The target was an arginine repressor from a termite gut metagenome, possibly a single domain of the protein.

Target sequence: MQFSNNLAVIKTRPGYASGMAYDIDNRECRDILGTVAGDDTIILVLREKTKADAIRNFLSNIIPNV

Starting nanobody, numbered sequentially along the chain: QVQLVESGGGLVQAGGSLRLSCAASRSLDDFLSIGWYRQAPGKQRELVADIVGLSYKKYADSVKGRFTIARDNAKNTAYLQMNSLKPEDTAVYYCNARDRRDDDDELWGQGTQVTVSS

The two are predicted to dock like this:
Amino acid sequence: MQFSNNLAVIKTRPGYASGMAYDIDNRECRDILGTVAGDDTIILVLREKTKADAIRNFLSNIIPNV
Amino acid sequence: QVQLVESGGGLVQAGGSLRLSCAASRSLDDFLSIGWYRQAPGKQRELVADIVGLSYKKYADSVKGRFTIARDNAKNTAYLQMNSLKPEDTAVYYCNARDRRDDDDELWGQGTQVTVSS
């Protein structure tokens, strides 16, 4: 998982990005404004000043190998 | 230890319906995905339907509108409702699950035969 300002980029197994993004959206994390999923890539739009460690901890129960 | 047990296969006339069950010995929440593949004689195994994560459902184009996948977390069971069956649906149907923590770790059931006669 890689951060750029208020964006986080997650690579997934091909075909799994949409399902994982759906799970992230259903958790309703306040620091995540939304997600966009391709086939193997999820982009998270993060609230300004969100700490990377907080997002990694949140995602550790949803995304393998974060 | 592999603990996926399929049931519900059998012989059915074209246009008929079957419901397959895949009982898991572990909580379905332990899986990143659970779903169904099929393999007809002389063909490669192909995805039929899959649930990725909690509720995101995917279907092969050839079964969309006819097959419905569902999960029942209380029973640790996934279901495949197969309607409007065609002879082309004849295959061995395999339950498959991928571990949530290590998605290279797959489980396969032993398979259940579905035969659709014309």

All structures and binding effects described here were computed, not measured.

## Candidate 1

Lys58Arg replaced a CDR2 lysine that hydrogen-bonded to the backbone of target Gly15. Predicted affinity rose, and this candidate became the parent sequence. Arginine kept the same bond, so the contacts did not explain the gain.

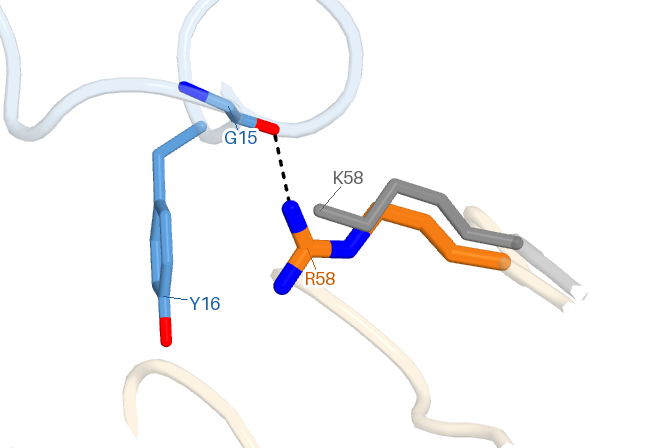
Lys58Arg near target Gly15 and Tyr16, with the old side chain gray, the new one orange and target residues blue. Throughout, dashed lines are the polar contacts of just the one model drawn; the text counts only contacts that most of the models share.

## Candidate 2

Leu54Ser and Arg101Lys came together. In CDR2, Leu54 had rested against target Asp23 and bonded to it through its own backbone; in CDR3, Arg101 had bonded to the backbone of target Ser60. Predicted binding was improved, and both substitutions were carried forward. Both hydrogen bonds survived, while Ser54 added another to Asp23 and Lys101 added one to target Asn61. Either addition could have helped.

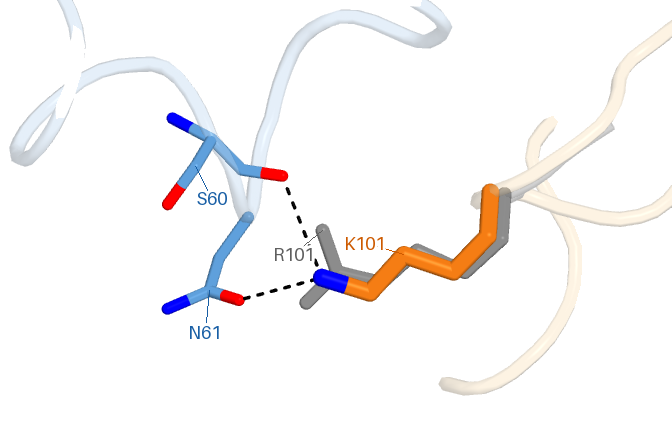
Arg101Lys near target Ser60 and Asn61.

## Candidate 3

Arg100Lys altered a CDR3 residue that formed a salt bridge with target Asp23. Predicted affinity fell, so the parent sequence stood. Lysine only grazed target Asn61, Ile62 and Pro64, and binder Leu32 and Asp103 lost their packing against Pro64. Positive charge alone apparently could not replace arginine's reach and broad hydrogen-bonding tip.

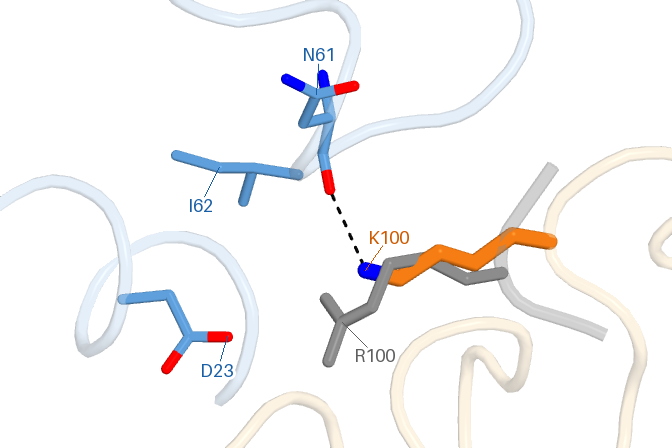
Arg100Lys near target Asp23, Asn61 and Ile62.

## Candidate 4

Ser33Arg was paired with Asp103Ser. Ser33, in CDR1, had packed against and hydrogen-bonded to target Tyr16. Asp103, in CDR3, had made a salt bridge and backbone hydrogen bond with target Arg13, touched Pro64 and bonded to Asn65. Predicted affinity decreased sharply, and the pair was dropped. No reliable binding arrangement emerged; crowding at Tyr16 and loss of the acid were both plausible causes.

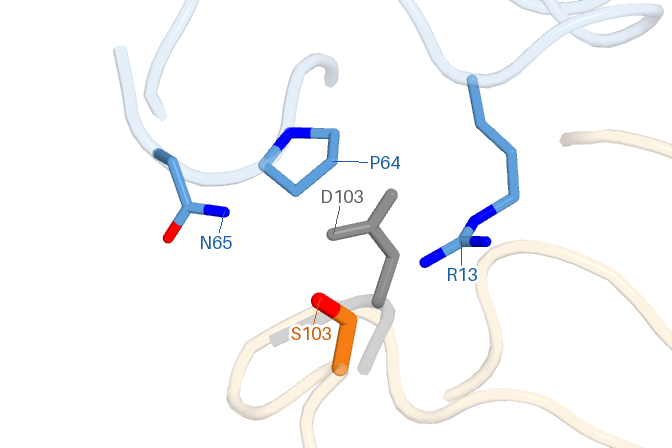
Asp103Ser overlaid on the parent's pose, near target Arg13, Pro64 and Asn65.

## Candidate 5

Ser55Phe changed a CDR2 residue that brushed target Tyr22, Asp23 and Asn26, while Asp103Leu removed the acid facing target Arg13 and Asn65. Predicted binding was greatly reduced, and neither was kept. Phe55 lay against Tyr22 and Asn26, but Leu103 lacked the salt bridge and the Asn65 bond. Binder Ser54 and Arg100 also lost side-chain interactions with Asp23. The polar losses probably outweighed the added packing.

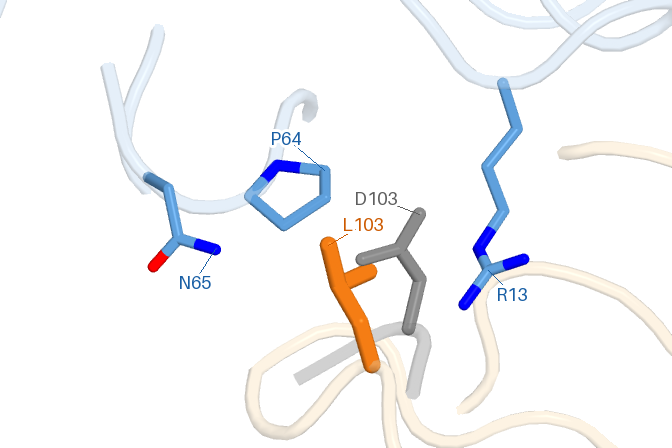
Asp103Leu near target Arg13, Pro64 and Asn65.

## Candidate 6

Leu32Ile reshaped a CDR1 side chain nestled against target Tyr16, Met20 and Pro64. Predicted affinity increased, making this the parent sequence. Isoleucine kept those partners, and binder Arg100 gained packing and a hydrogen bond to the backbone of target Ile62. The different branching may have let CDR3 settle closer.

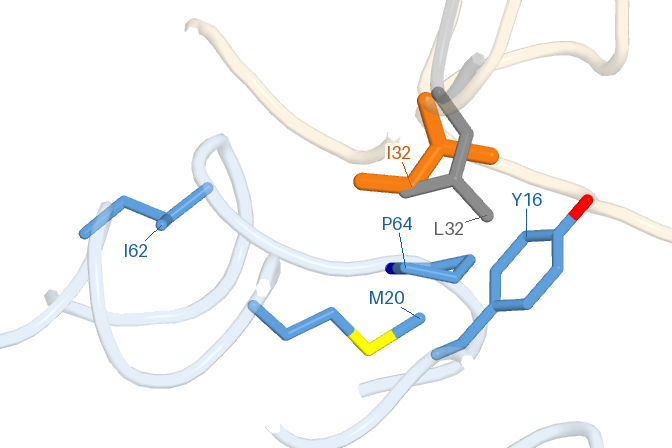
Leu32Ile near target Tyr16, Met20, Ile62 and Pro64.

## Candidate 7

This candidate combined Val52Ile, Gly53Leu and Arg98Val. In CDR2, Val52 had packed against target Tyr16 and Gly19, and Gly53 had skimmed Gly19 and Asp23. In CDR3, Arg98 had lain against target Tyr16 and the like-charged Arg13. Predicted affinity fell steeply, and all were discarded.

Ile52 kept its partners, Leu53 reached target Met20 and Asp23, and Val98 touched only Arg13, which gained a salt bridge to binder Glu106. However, Asp23 lost its backbone bond from binder Ser54 and its salt bridge with Arg100. Added bulk may have displaced CDR2, though no substitution was isolated.

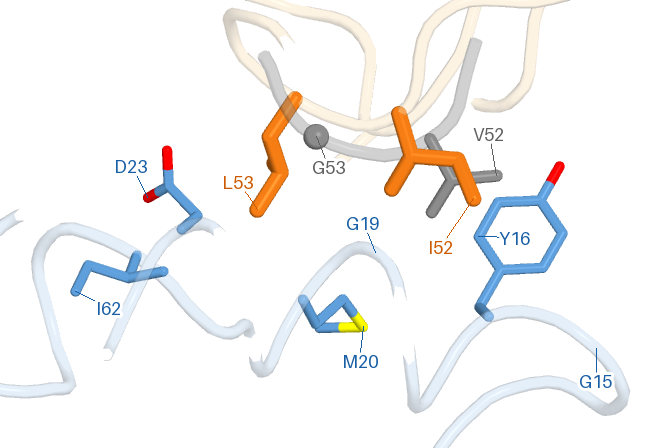
Val52Ile and Gly53Leu near target Gly15, Tyr16, Gly19, Met20, Asp23 and Ile62.

## Candidate 8

Val52Arg, Tyr56Asp and Arg58Ile all lay in CDR2. The original residues had covered target Tyr16, Ser18 and Gly19, with Arg58 also bonding to the Gly15 backbone. A large decrease in predicted affinity left the parent sequence in place. The complex could not be modelled with confidence, perhaps because new charges faced an uncharged patch.

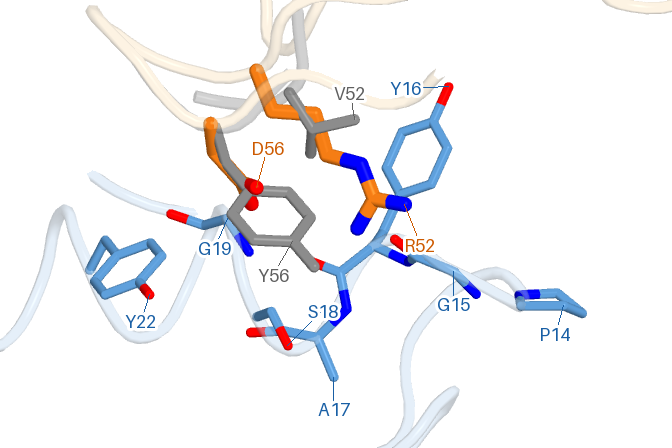
Val52Arg and Tyr56Asp overlaid on the parent's pose, near target Pro14 through Gly19 and Tyr22.

## Candidate 9

Leu28Ile, Ser54Leu and Arg98Val were tried together. Leu28, in CDR1, had no stable target contact, Ser54 bonded to target Asp23, and Arg98 touched target Arg13 and Tyr16. Predicted binding was much reduced, and none was retained. Ile28 made no lasting contact, Leu54 gave up the side-chain hydrogen bond, and Val98 no longer reached Tyr16. Binder Glu106 paired with Arg13, but Arg100 lost Asp23, so several losses may have contributed.

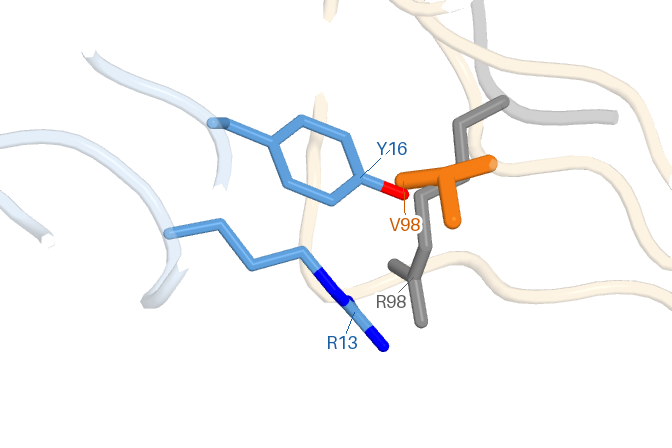
Arg98Val near target Arg13 and Tyr16.

## Candidate 10

Gly53Ser, Arg98Val and Asp105Val changed the glycine beside target Gly19 and Asp23, the arginine against target Arg13 and Tyr16, and a CDR3 acid with no steady partner. Predicted affinity fell a long way, and the parent sequence remained. Ser53 hydrogen-bonded to Asp23, but binder Ser54 lost its backbone bond there and Arg100 its salt bridge. Val98 touched only Arg13, and Val105 had no steady contact. The new bond may simply have displaced existing ones.

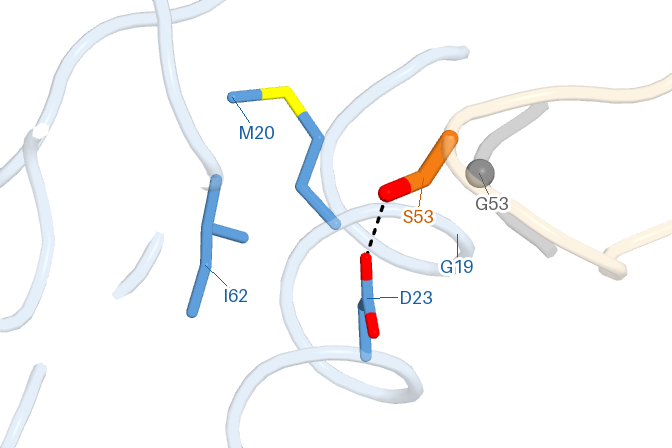
Gly53Ser near target Gly19, Met20, Asp23 and Ile62.

## Candidate 11

Val52Tyr enlarged the residue against target Tyr16 and Gly19. With it came Asp102Asn, at a position grazing target Pro64 and Asn65, and Asp104Pro, at one salt-bridged to target Arg13. Predicted affinity decreased greatly, and the set was rejected. No dependable pose was found. Tyrosine may have been too large, or proline may have distorted CDR3.

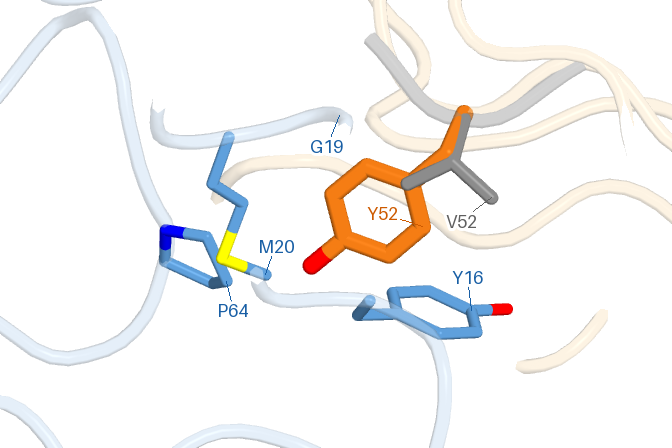
Val52Tyr overlaid on the parent's pose, near target Tyr16, Gly19, Met20 and Pro64.

## Candidate 12

Ser33His, Arg58His and Lys101His replaced residues that had hydrogen-bonded to target Tyr16, the Gly15 backbone, and Asn61 and Asn65, respectively. Predicted binding was severely reduced, so none went forward. The binder's placement became uncertain. Histidine plausibly crowded the serine's site or fell short of the longer side chains' partners.

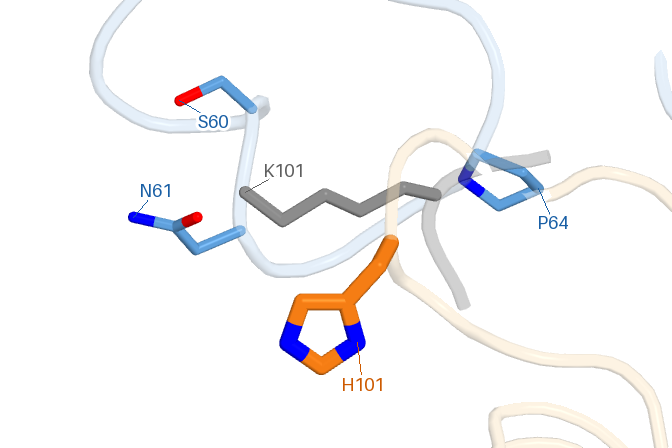
Lys101His overlaid on the parent's pose, near target Ser60, Asn61 and Pro64.

## Candidate 13

Arg98Val was tested alone, removing the arginine against target Arg13 and Tyr16. Predicted affinity fell sharply, and the parent sequence was kept. Valine touched only Arg13, which gained a salt bridge with binder Glu106 but lost those with Asp103 and Asp104. Binder Arg100 also lost its bridge to target Asp23. Relieving charge repulsion was apparently insufficient in this background.

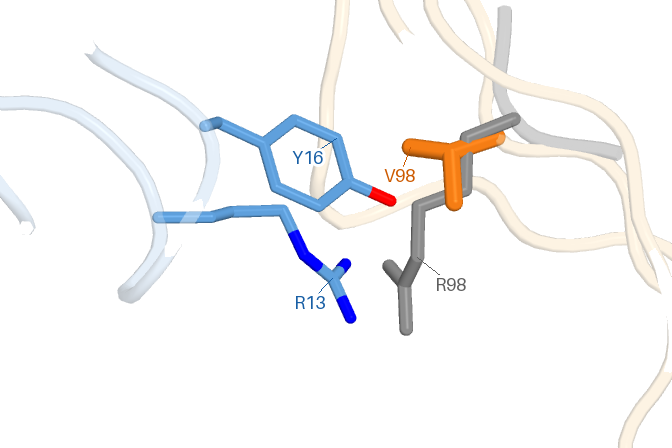
Arg98Val near target Arg13 and Tyr16.

## Candidate 14

Tyr56Asn and Asp105Ile accompanied Arg98Val. Tyr56 had packed against target Ser18 and Gly19, Arg98 against target Arg13 and Tyr16, and Asp105 had no steady contact. Predicted affinity rose, and all three entered the parent sequence.

Asn56 touched only Gly19, Val98 touched Arg13, and Ile105 had no stable partner. The salt bridges shifted just as with Arg98Val alone, so they did not explain the reversal. Tyr56Asn, Asp105Ile or both made the difference, possibly by changing how the loops sat.

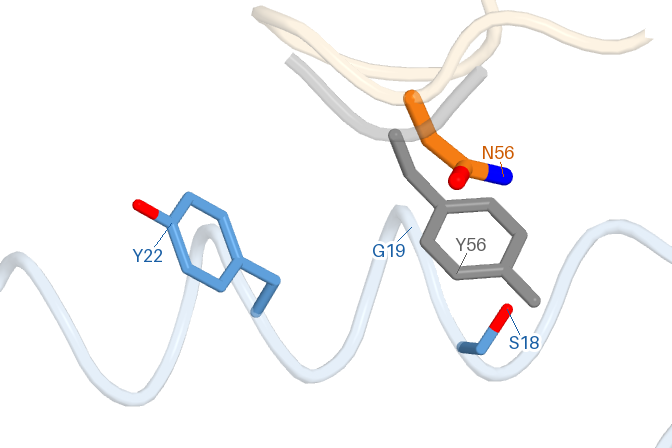
Tyr56Asn near target Ser18, Gly19 and Tyr22.

## Candidate 15

Ile32Val, Ser54Thr and Arg100Met altered the binder's contacts with the target's Tyr16, Met20 and Pro64 patch, with Asp23, and with Ile62, respectively. Predicted binding was strongly reduced, and all were set aside. No trustworthy pose resulted. Valine may have underfilled the patch, and methionine lacked arginine's hydrogen-bond donors, but the effects could not be separated.

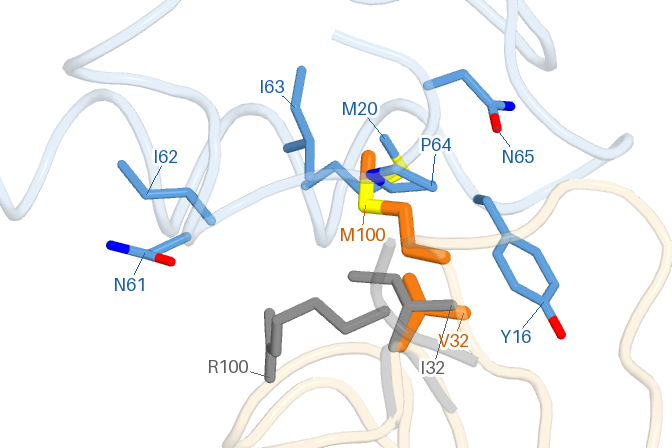
Arg100Met and Ile32Val overlaid on the parent's pose, near target Tyr16, Met20 and Asn61 through Asn65.

## Candidate 16

Ser54Gln lengthened the residue that bonded to target Asp23 through both backbone and side chain. Predicted affinity decreased steeply, so serine stayed. Like leucine earlier, glutamine kept the backbone bond but its side chain merely rested against Asp23. A short hydroxyl probably suited the spacing better.

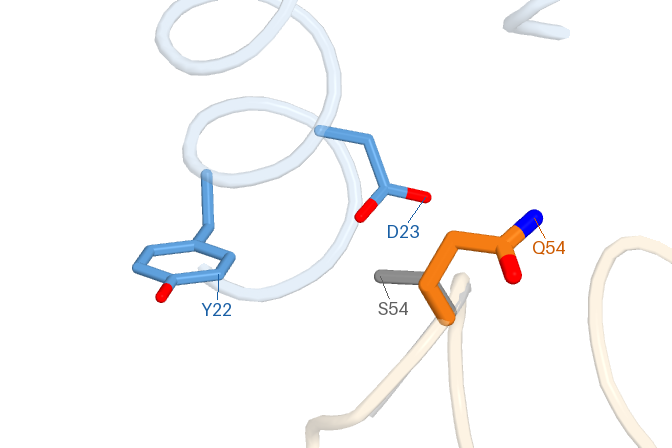
Ser54Gln near target Tyr22 and Asp23.

## Candidate 17

Arg100Gly and Asp103Ser trimmed CDR3. Arg100 had packed against target Ile62 and bonded to its backbone, while Asp103 had engaged target Arg13, Pro64 and Asn65. Predicted affinity fell heavily, and neither was adopted. The model gave no convincing complex, plausibly because the loop lost anchors and became more flexible.

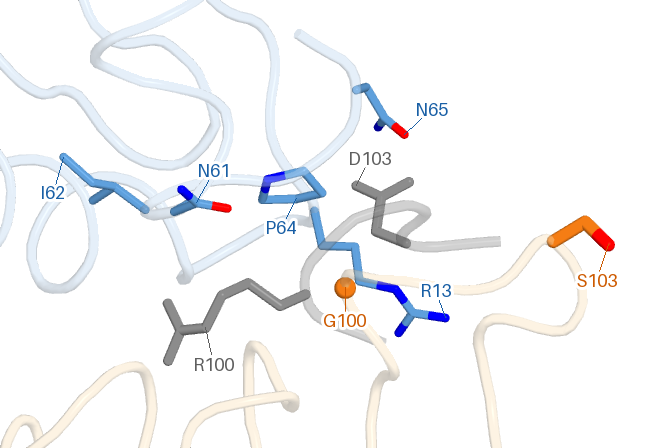
Asp103Ser and Arg100Gly overlaid on the parent's pose, near target Arg13, Asn61, Ile62, Pro64 and Asn65.

## What the predictions favored

Candidate 14 was the best overall, with a confidently modelled interface and predicted binding greatly improved over the start. It carried Leu32Ile, Leu54Ser, Tyr56Asn, Lys58Arg, Arg98Val, Arg101Lys and Asp105Ile.

Final sequence: QVQLVESGGGLVQAGGSLRLSCAASRSLDDFISIGWYRQAPGKQRELVADIVGSSNKRYADSVKGRFTIARDNAKNTAYLQMNSLKPEDTAVYYCNAVDRKDDDIELWGQGTQVTVSS

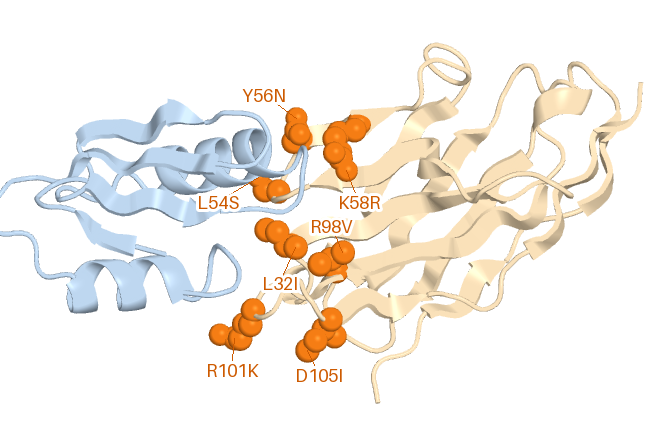
The final complex, with the target pale blue, the binder pale orange and side chains differing from the start as orange spheres.

Around target Tyr16, the predictions favored hydrophobic binder Ile32, which also covered target Met20 and Pro64, together with compact Ser33 and Val52 and long Arg58. Target Asp23 was best served by a short hydrogen-bond donor, binder Ser54.

The target's C-terminal loop suited polar CDR3 side chains: Arg100 for target Ile62, Lys101 for Asn61, and Asp103 for Asn65. Target Arg13 paired with an acid, finally binder Glu106. Binder Val98 packed against Arg13 too, but was favored only alongside Asn56 and Ile105.

The predictions argued against Arg98Val alone, glutamine at binder position 54 and lysine at 100. Every candidate that enlarged binder positions 33, 52 or 53, or replaced Asp103, also had much lower predicted affinity, although those substitutions were only tested in combinations.